Side-chain substitutions in a minibinder against a bacterial molybdenum cofactor carrier

The starting design was a helical minibinder of 76 residues, modelled with its second and third helices against a bacterial molybdenum cofactor carrier.

Target sequence: MTGGGFGCPRSSLTSSRGRVQFRKIISGGQTGVDRAALDAARTHDVAVGGWCPQGRRAEDGPIAPRYPLRETPTDAYAERTAWNVRDSDGTLIVAPGPLEGGTALTQREAEARKKPLLHVRLTDPAPVPMIHAWAAEHDVRVLNVAGPRASEGDGIYRQARSILEALLASA

Starting binder sequence: QEEMEFLLRQAEEIMRRLGMEEYDPEYRRYFEAALREYRGGDGERTLKEFKEVHARFIEVMLRALRALRRRRRRRQ

Structure prediction before any mutation:
């Protein structure tokens, strides 16, 4: 098996097929996983967007203007969650353990709309290849990212950002 | 354990087929941590947990490989 710097690269067909270059990352703009996804995408010059509640509501106050999110008609978190699932090719949930609360809602919305969904845990040993494989399987170009708020656990933002930065750097 | 080594090779092979060998070190680090824990005392539980994580990883990767193979056949 050849590796390394690729004077004679692995078949570019094989290497290219296993990875997805996302056209856009969207989320609801909330603290924690949502914000980590937008920040990682901005760092890697990937387009960002998504729906946020009316008033740009989030746990830490109104979402900063640098995040180009559109407001849903109401201030309900559930509405913007449904719209982000609707307006994406697939949804990645980054969350510990079994899905509860808002992440369970996200799962139900994806199932109802027959949209692809992948759940990765913060502790999964190799989440990036899983995400790439899943996205390649489902041809996901506009990726919706969901998960817990920063207040739901220590280090949620940092851990999610680490995963998403690694994902976007490898594309 | 010999079973864990086989599972590691399985993960490495599927990653190779998808062109993702750069992630081998990450999965190997997980394997090595699990192996140390297995040798350190709670082997049955550690092996069970390792198998569960591995099965999920393989399932996702295999689905992708099958999808890519279907696309290739349709083009031929």
């Amino acid at each position: 098996m050849t590796g390394g710097g690729f004077g004679c690269p692995r078949s570019s067909l094989t290497s290219s097929r296993g990875r997805v270059q996302f056209r856009k990352i969207i989320s609801g703009g909330q603290t924690g996983v949502d914000r980590a996804a937008l920040d990682a995408a901005r760092t890697h010059d990937v387009a960002v967007g998504g729906w946020c509640p009316q008033g740009r509501r989030a746990e830490d106050g109104p979402i900063a203007p640098r995040y180009p999110l559109r407001e849903t008609p109401t201030d309900a978190y559930a509405e913007r969650t449904a719209w982000n699932v609707r307006d994406s090719d697939g949804t990645l949930i980054v969350a510990p353990g079994p899905l509860e609360g808002g992440t369970a809602l996200t799962q139900r919305e994806a199932e109802a709309r027959k949209k692809p969904l992948l759940h990765v845990r913060l502790t999964d040993p190799a989440p990036v290849p899983m995400i790439h494989a899943w996205a390649a399987e489902h041809d996901v170009r506009v990726l919706n990212v969901a998960g817990p708020r920063a207040s739901e656990g220590d280090g949620i933002y940092r851990q999610a950002r680490s995963i998403l930065e690694a994902l976007l750097a490898s594309a | 354990q010999e079973e864990m080594e086989f599972l590691l090779r399985q993960a490495e092979e599927i990653m190779r087929r998808l062109g993702m060998e750069e992630y081998d070190p990450e999965y190997r680090r997980y394997f090595e941590a699990a192996l140390r824990e297995y040798r350190g005392g709670d082997g049955e539980r550690t092996l069970k947990e390792f198998k569960e994580v591995h099965a999920r990883f393989i399932e996702v990767m295999l689905r992708a490989l099958r999808a890519l193979r279907r696309r290739r056949r349709r083009r031929q």

The binder covered a short target helix, running from Pro127 to His138, and the neighbouring loops. Near the centre, binder Met20 lay against target Gly18, Pro129, His132 and Ala133, while binder Phe57, Val60, Met61 and Ala64 together covered target Pro129, Met130 and Ala133. Around this largely nonpolar patch, binder Glu22, Arg56 and Arg63 formed salt bridges with target Arg19, Asp124 and Glu137, respectively. All structures were generated by a model, and the effects on binding were predicted by scoring them, not measured. Each design was made from the running best and compared with it.

The first design carried Tyr23→Leu in the binder's second helix, where the tyrosine rested on target Val128 and Pro129. The substitution was predicted to be tolerated, and the starting design remained the running best. Leucine kept only the Pro129 contact, but binder Met15 now also reached Pro129 and binder Leu18 formed a backbone hydrogen bond with target Gly18. These gains may have offset the smaller side chain.

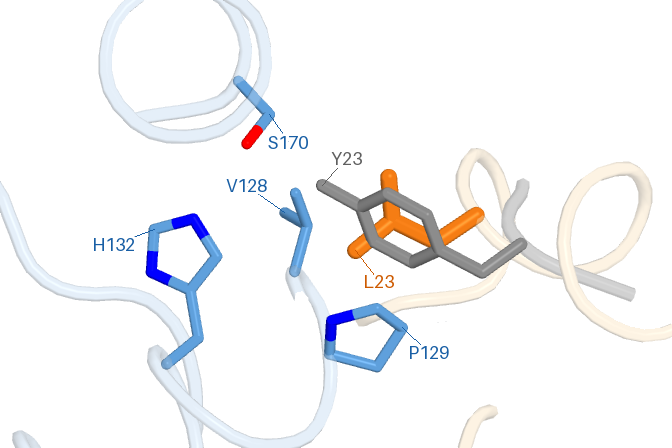
Tyr23→Leu beside target Val128, Pro129, His132 and Ser170, with the old side chain in gray, the new one in orange and target residues in blue. Only one of the repeated predictions is pictured each time, with dashes for its possible hydrogen bonds; a bond that most other predictions lack is treated as absent in the text.

Glu26→Lys reversed the charge of a second-helix residue that lay against target Ala126. The score was essentially unchanged, and the substitution was not kept. The lysine only grazed target Pro125, while binder Leu68 gained contact with target Ala136. The glutamate had formed no salt bridge with the target, which may explain the indifference to charge.

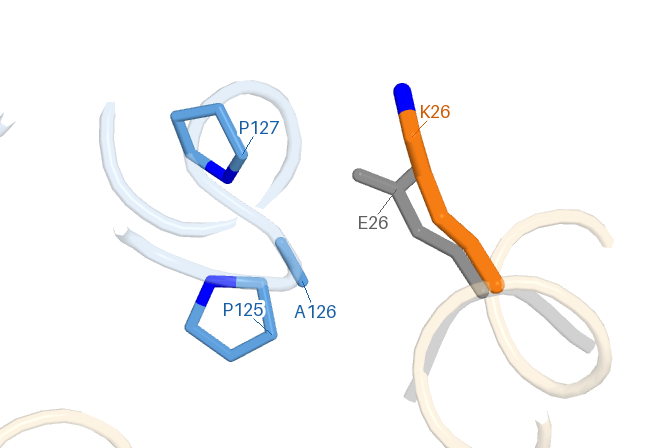
Glu26→Lys with target Pro125, Ala126 and Pro127.

In the third helix, Arg63→Met replaced an arginine that both leaned on target Glu137 and paired with its charge. This was predicted to be severely damaging. The model could not place the variant on the target with confidence. Loss of the salt bridge was one possible cause, although a single substitution could not establish that.

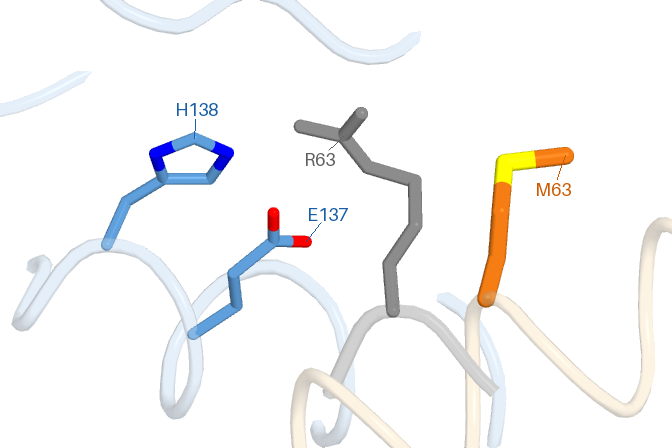
Arg63→Met laid onto the earlier pose, near target Glu137 and His138.

Tyr23→Phe removed the hydroxyl from the ring that sat on target Val128 and Pro129. The design was superior by the score and became the running best. Phenylalanine retained both contacts, and binder Met15, in the first helix, came to rest on Pro129. This nonpolar patch appeared to suit a plain aromatic ring, which reached further than leucine and had no polar group to accommodate.

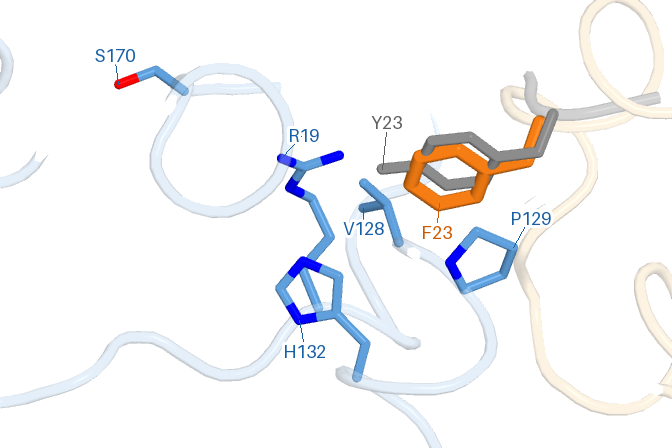
Tyr23→Phe with target Arg19, Val128, Pro129, His132 and Ser170.

With Phe23 in place, Leu68→Ala shortened a third-helix side chain that lay against target Ala136. The result was far inferior by the score. Alanine made no lasting contact with the target, and binder Met15 also lost Pro129. The leucine's bulk may have helped to seat the binder, with effects beyond its own small contact.

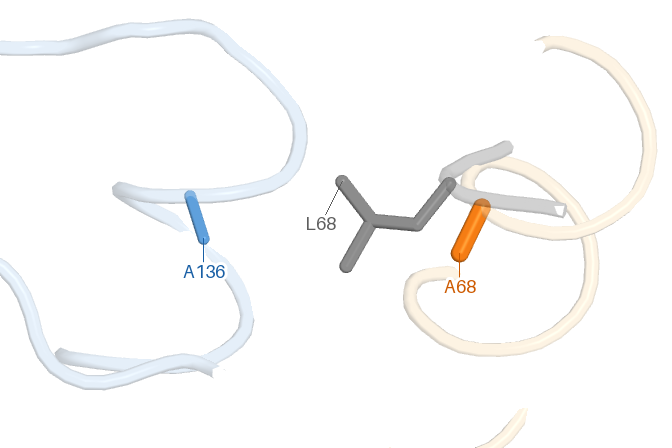
Leu68→Ala beside target Ala136.

Leu35→Ala trimmed a second-helix residue that had no consistent contact with the target. The change was predicted to be neutral and was not carried forward. Alanine likewise stayed clear of the target, and since it favours helices it presumably preserved the local structure.

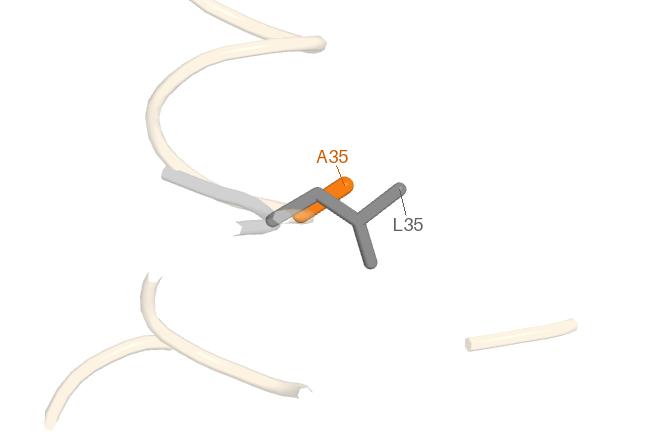
Leu35→Ala, with no target residue close enough to be drawn.

Met20→Arg put a charge on the second-helix residue nestled among target Gly18, Pro129, His132 and Ala133. The predicted damage was large, and no reliable binding arrangement emerged. Methionine is flexible and nonpolar, whereas arginine would probably have had to bury its charge here without an acidic partner.

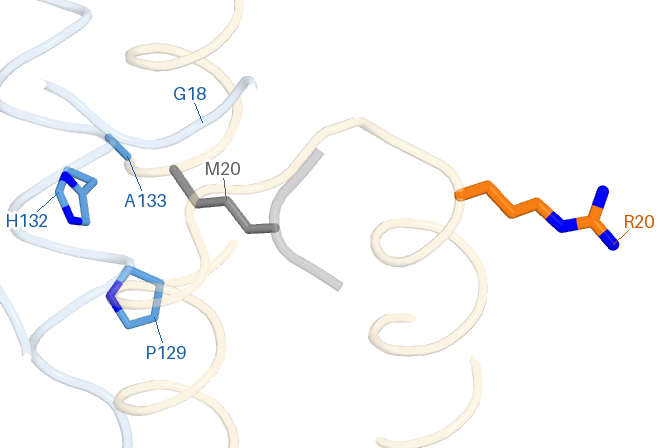
Met20→Arg laid onto the earlier pose, among target Gly18, Pro129, His132 and Ala133.

Met15→Pro altered the first-helix residue that touched target Pro129. By the score, this design fell far below the running best. Its position on the target was uncertain. Proline lacks methionine's reach and cannot donate a helical backbone hydrogen bond, so both the contact and the helix may have suffered.

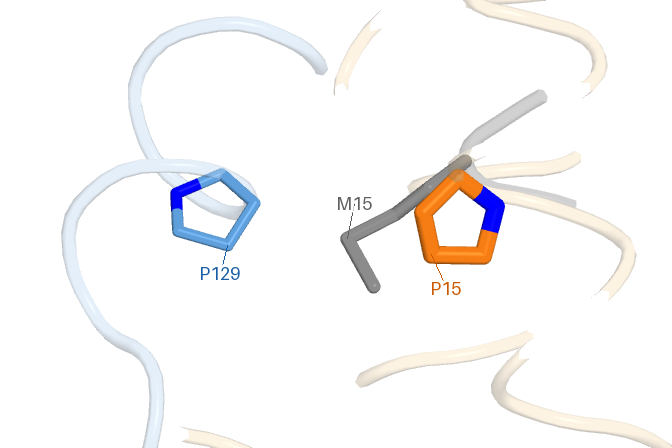
Met15→Pro near target Pro129.

Met15→Glu exchanged the same methionine, with its Pro129 contact, for an acidic residue. This was also predicted to be strongly damaging, and the binder again found no well-defined placement. Glutamate fits readily into helices, so helix disruption alone seemed unlikely to explain both results. Their common feature was the loss of a long hydrophobic side chain, which may have supported the binder's own core as well as the interface.

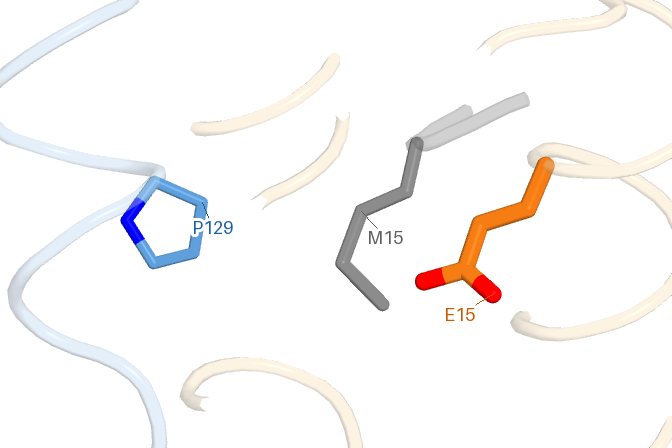
Met15→Glu laid onto the earlier pose, near target Pro129.

Arg63→Asn placed a short, neutral amide where arginine had formed the salt bridge with target Glu137. The substitution was predicted to be tolerated, though it did not displace the running best. Asparagine made only glancing contact with Glu137. The salt bridge therefore appeared dispensable, and its loss was not a sufficient explanation for the methionine result.

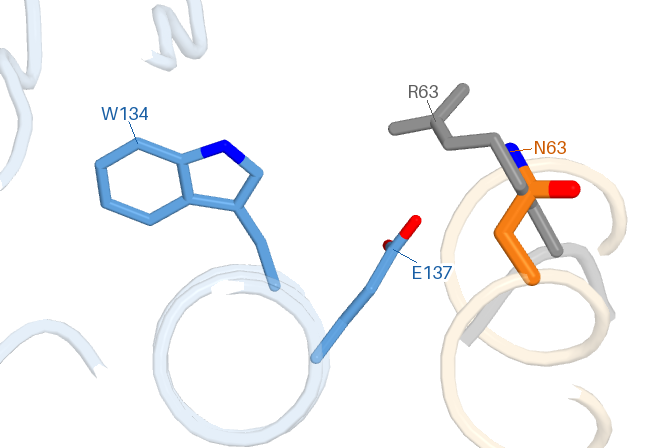
Arg63→Asn with target Trp134 and Glu137.

Leu68→Met offered an unbranched side chain in place of the leucine on target Ala136. The design was inferior by the score, although less markedly than the alanine variant. Methionine did not hold a steady contact with the target, and a new contact between binder Tyr27 and target Ala126 did not compensate. Hydrophobicity alone seemed insufficient at this position.

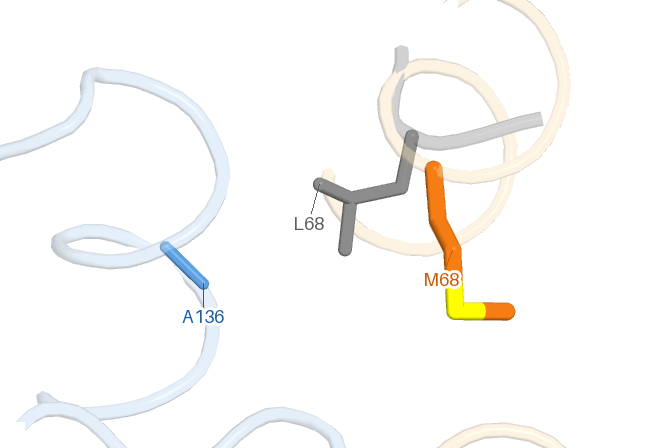
Leu68→Met beside target Ala136.

Arg63→Gln introduced an amide one carbon longer than asparagine at the site paired with target Glu137. The prediction was one of severe damage, with no dependable model of the complex. The contacts did not explain why asparagine was accepted when glutamine and methionine were not, and neither charge nor polarity gave a consistent rule.

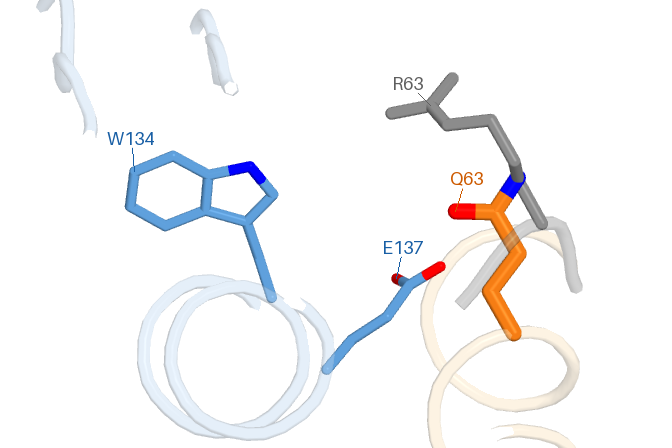
Arg63→Gln with target Trp134 and Glu137.

Phe23→Asp replaced the ring lying on target Val128 and Pro129 with a small carboxylate. It was predicted to be damaging. Aspartate had no stable target contact, although binder Tyr27 gained one with target Ala126. Together with the leucine, tyrosine and phenylalanine results, this suggested that the patch needed cover from a sizeable, mostly nonpolar side chain.

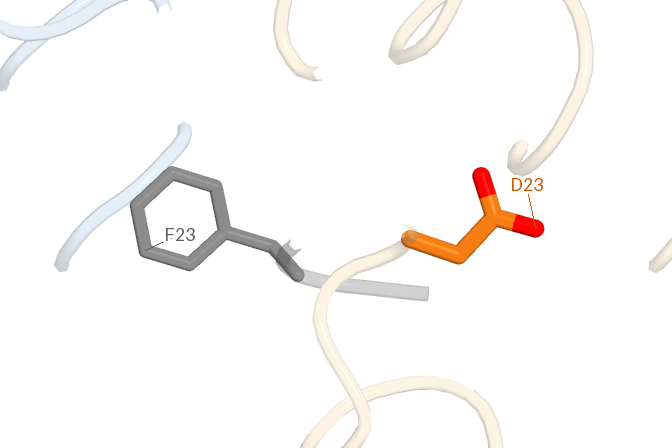
Phe23→Asp, with the old binder laid onto the new pose and no target residue close enough to be drawn.

Glu22→Phe substituted an aromatic ring for the second-helix glutamate that formed a salt bridge with target Arg19. The score placed this design below the running best. Phenylalanine scarcely met Arg19. Binder Arg56 was no longer close to the like charge of target Arg121, but any relief this gave was apparently outweighed by the loss of the ion pair.

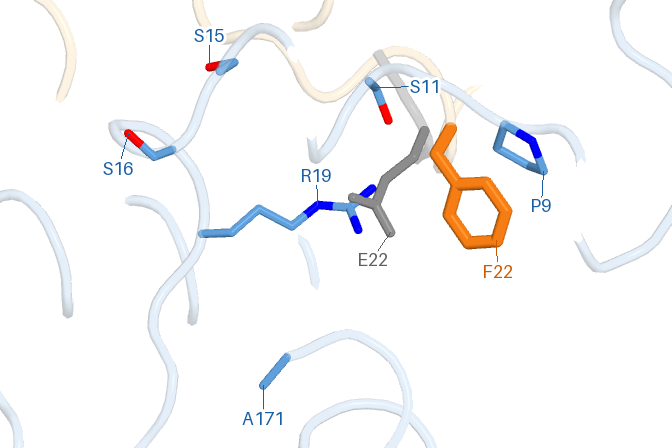
Glu22→Phe with target Pro9, Ser11, Ser15, Ser16, Arg19 and Ala171.

Leu68→Ile swapped the leucine on target Ala136 for its isomer. This was predicted to be tolerated, and leucine was retained. Isoleucine only brushed Ala136, yet fared better than alanine or methionine had. A branched aliphatic side chain of this size may have mattered more than close contact with Ala136 itself.

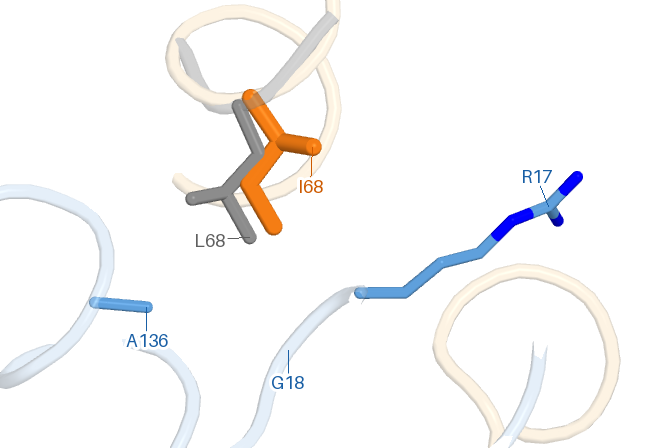
Leu68→Ile, with the old binder laid onto the new pose, near target Arg17, Gly18 and Ala136.

Tyr30→Trp enlarged the second-helix ring that rested on target Pro125. The design was level with the running best by the score and was not adopted. Tryptophan kept the Pro125 contact, while binder Phe23 gained target Arg19 and binder Tyr27 gained target Ala126. Aromatic faces commonly pack well against proline, and either ring seemed adequate here.

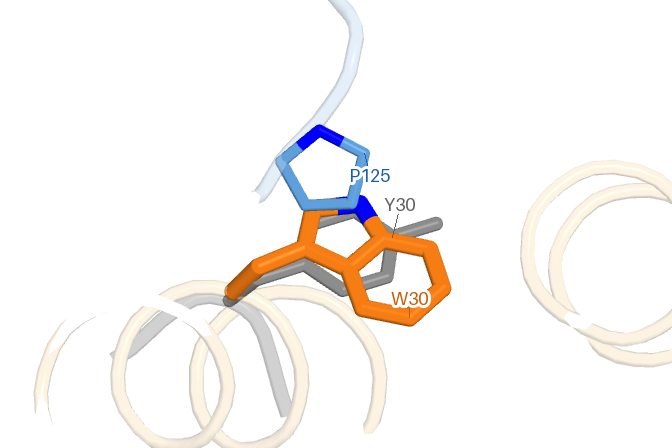
Tyr30→Trp beside target Pro125.

Val53→Gly removed a third-helix side chain that also lay against target Pro125. The substitution was predicted to be advantageous, and this design became the running best. Glycine hardly touched Pro125, but binder Phe23 gained contacts with target Arg19 and His132, and binder Glu26 formed a hydrogen bond to the backbone of target Val128. Although glycine usually destabilises helices, removing the valine may have let the second helix settle more closely against the target.

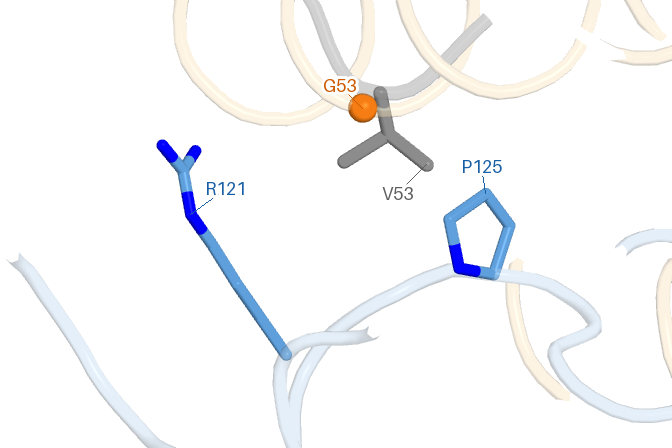
Val53→Gly with target Arg121 and Pro125.

On the background containing Phe23 and Gly53, His54→Tyr enlarged the adjacent binder residue, which made only marginal contact with target Pro125. The design was markedly inferior by the score. Tyrosine engaged Pro125 no better, and binder Glu26 lost both its packing against target Val128 and its hydrogen bond to that backbone. The larger ring may have disturbed the closer fit that accompanied Gly53.

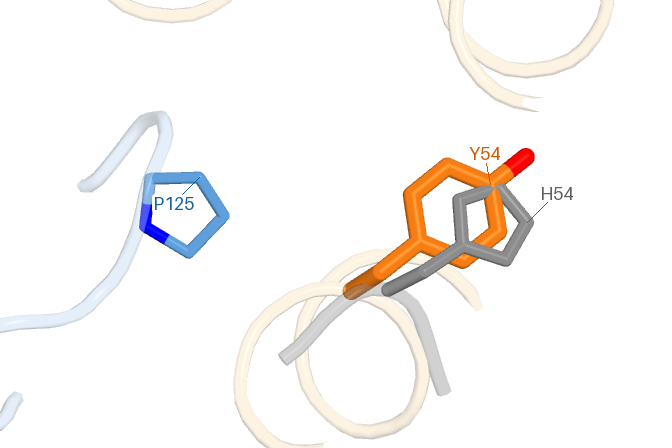
His54→Tyr near target Pro125.

The best design overall was therefore Tyr23→Phe/Val53→Gly. It was far superior to the starting design by the score, and its interface was predicted with confidence.

Final binder sequence: QEEMEFLLRQAEEIMRRLGMEEFDPEYRRYFEAALREYRGGDGERTLKEFKEGHARFIEVMLRALRALRRRRRRRQ

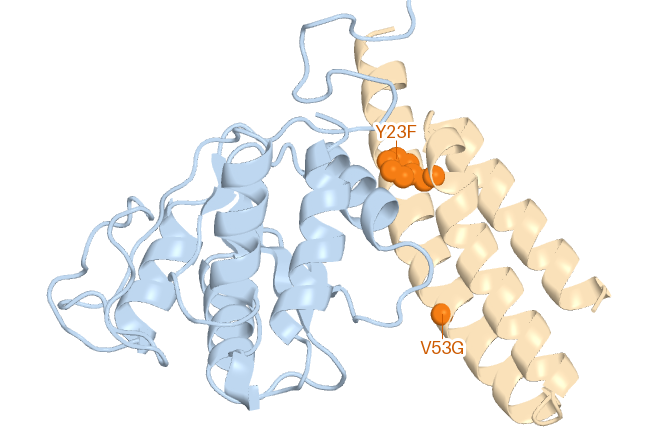
The final complex, with the target in pale blue, the binder in pale orange and the positions that differ from the start as orange spheres.

Taken together, the predictions favoured nonpolar cover over the target surface from Pro125 to Ala133. Binder Met15, Met20 and Phe23 converged on target Pro129, and a charged replacement at any of them was predicted to be damaging, as was proline at position 15. Phenylalanine was the preferred residue tested at position 23. Binder Phe57, Val60, Met61 and Ala64 completed the patch, although they were never varied. Near target Pro125, the predictions favoured an aromatic ring at binder position 30, glycine over valine at 53 and histidine over tyrosine at 54, suggesting that extra bulk on this part of the third helix should be avoided.

At the margins, the predictions favoured glutamate at binder position 22 opposite target Arg19, and leucine or isoleucine at 68 rather than alanine or methionine. Binder Glu26 had accepted lysine early on, but its later hydrogen bond to target Val128 argued for keeping it. Opposite target Glu137, position 63 accepted arginine or asparagine, whereas methionine and glutamine were to be avoided, for reasons the contacts did not reveal.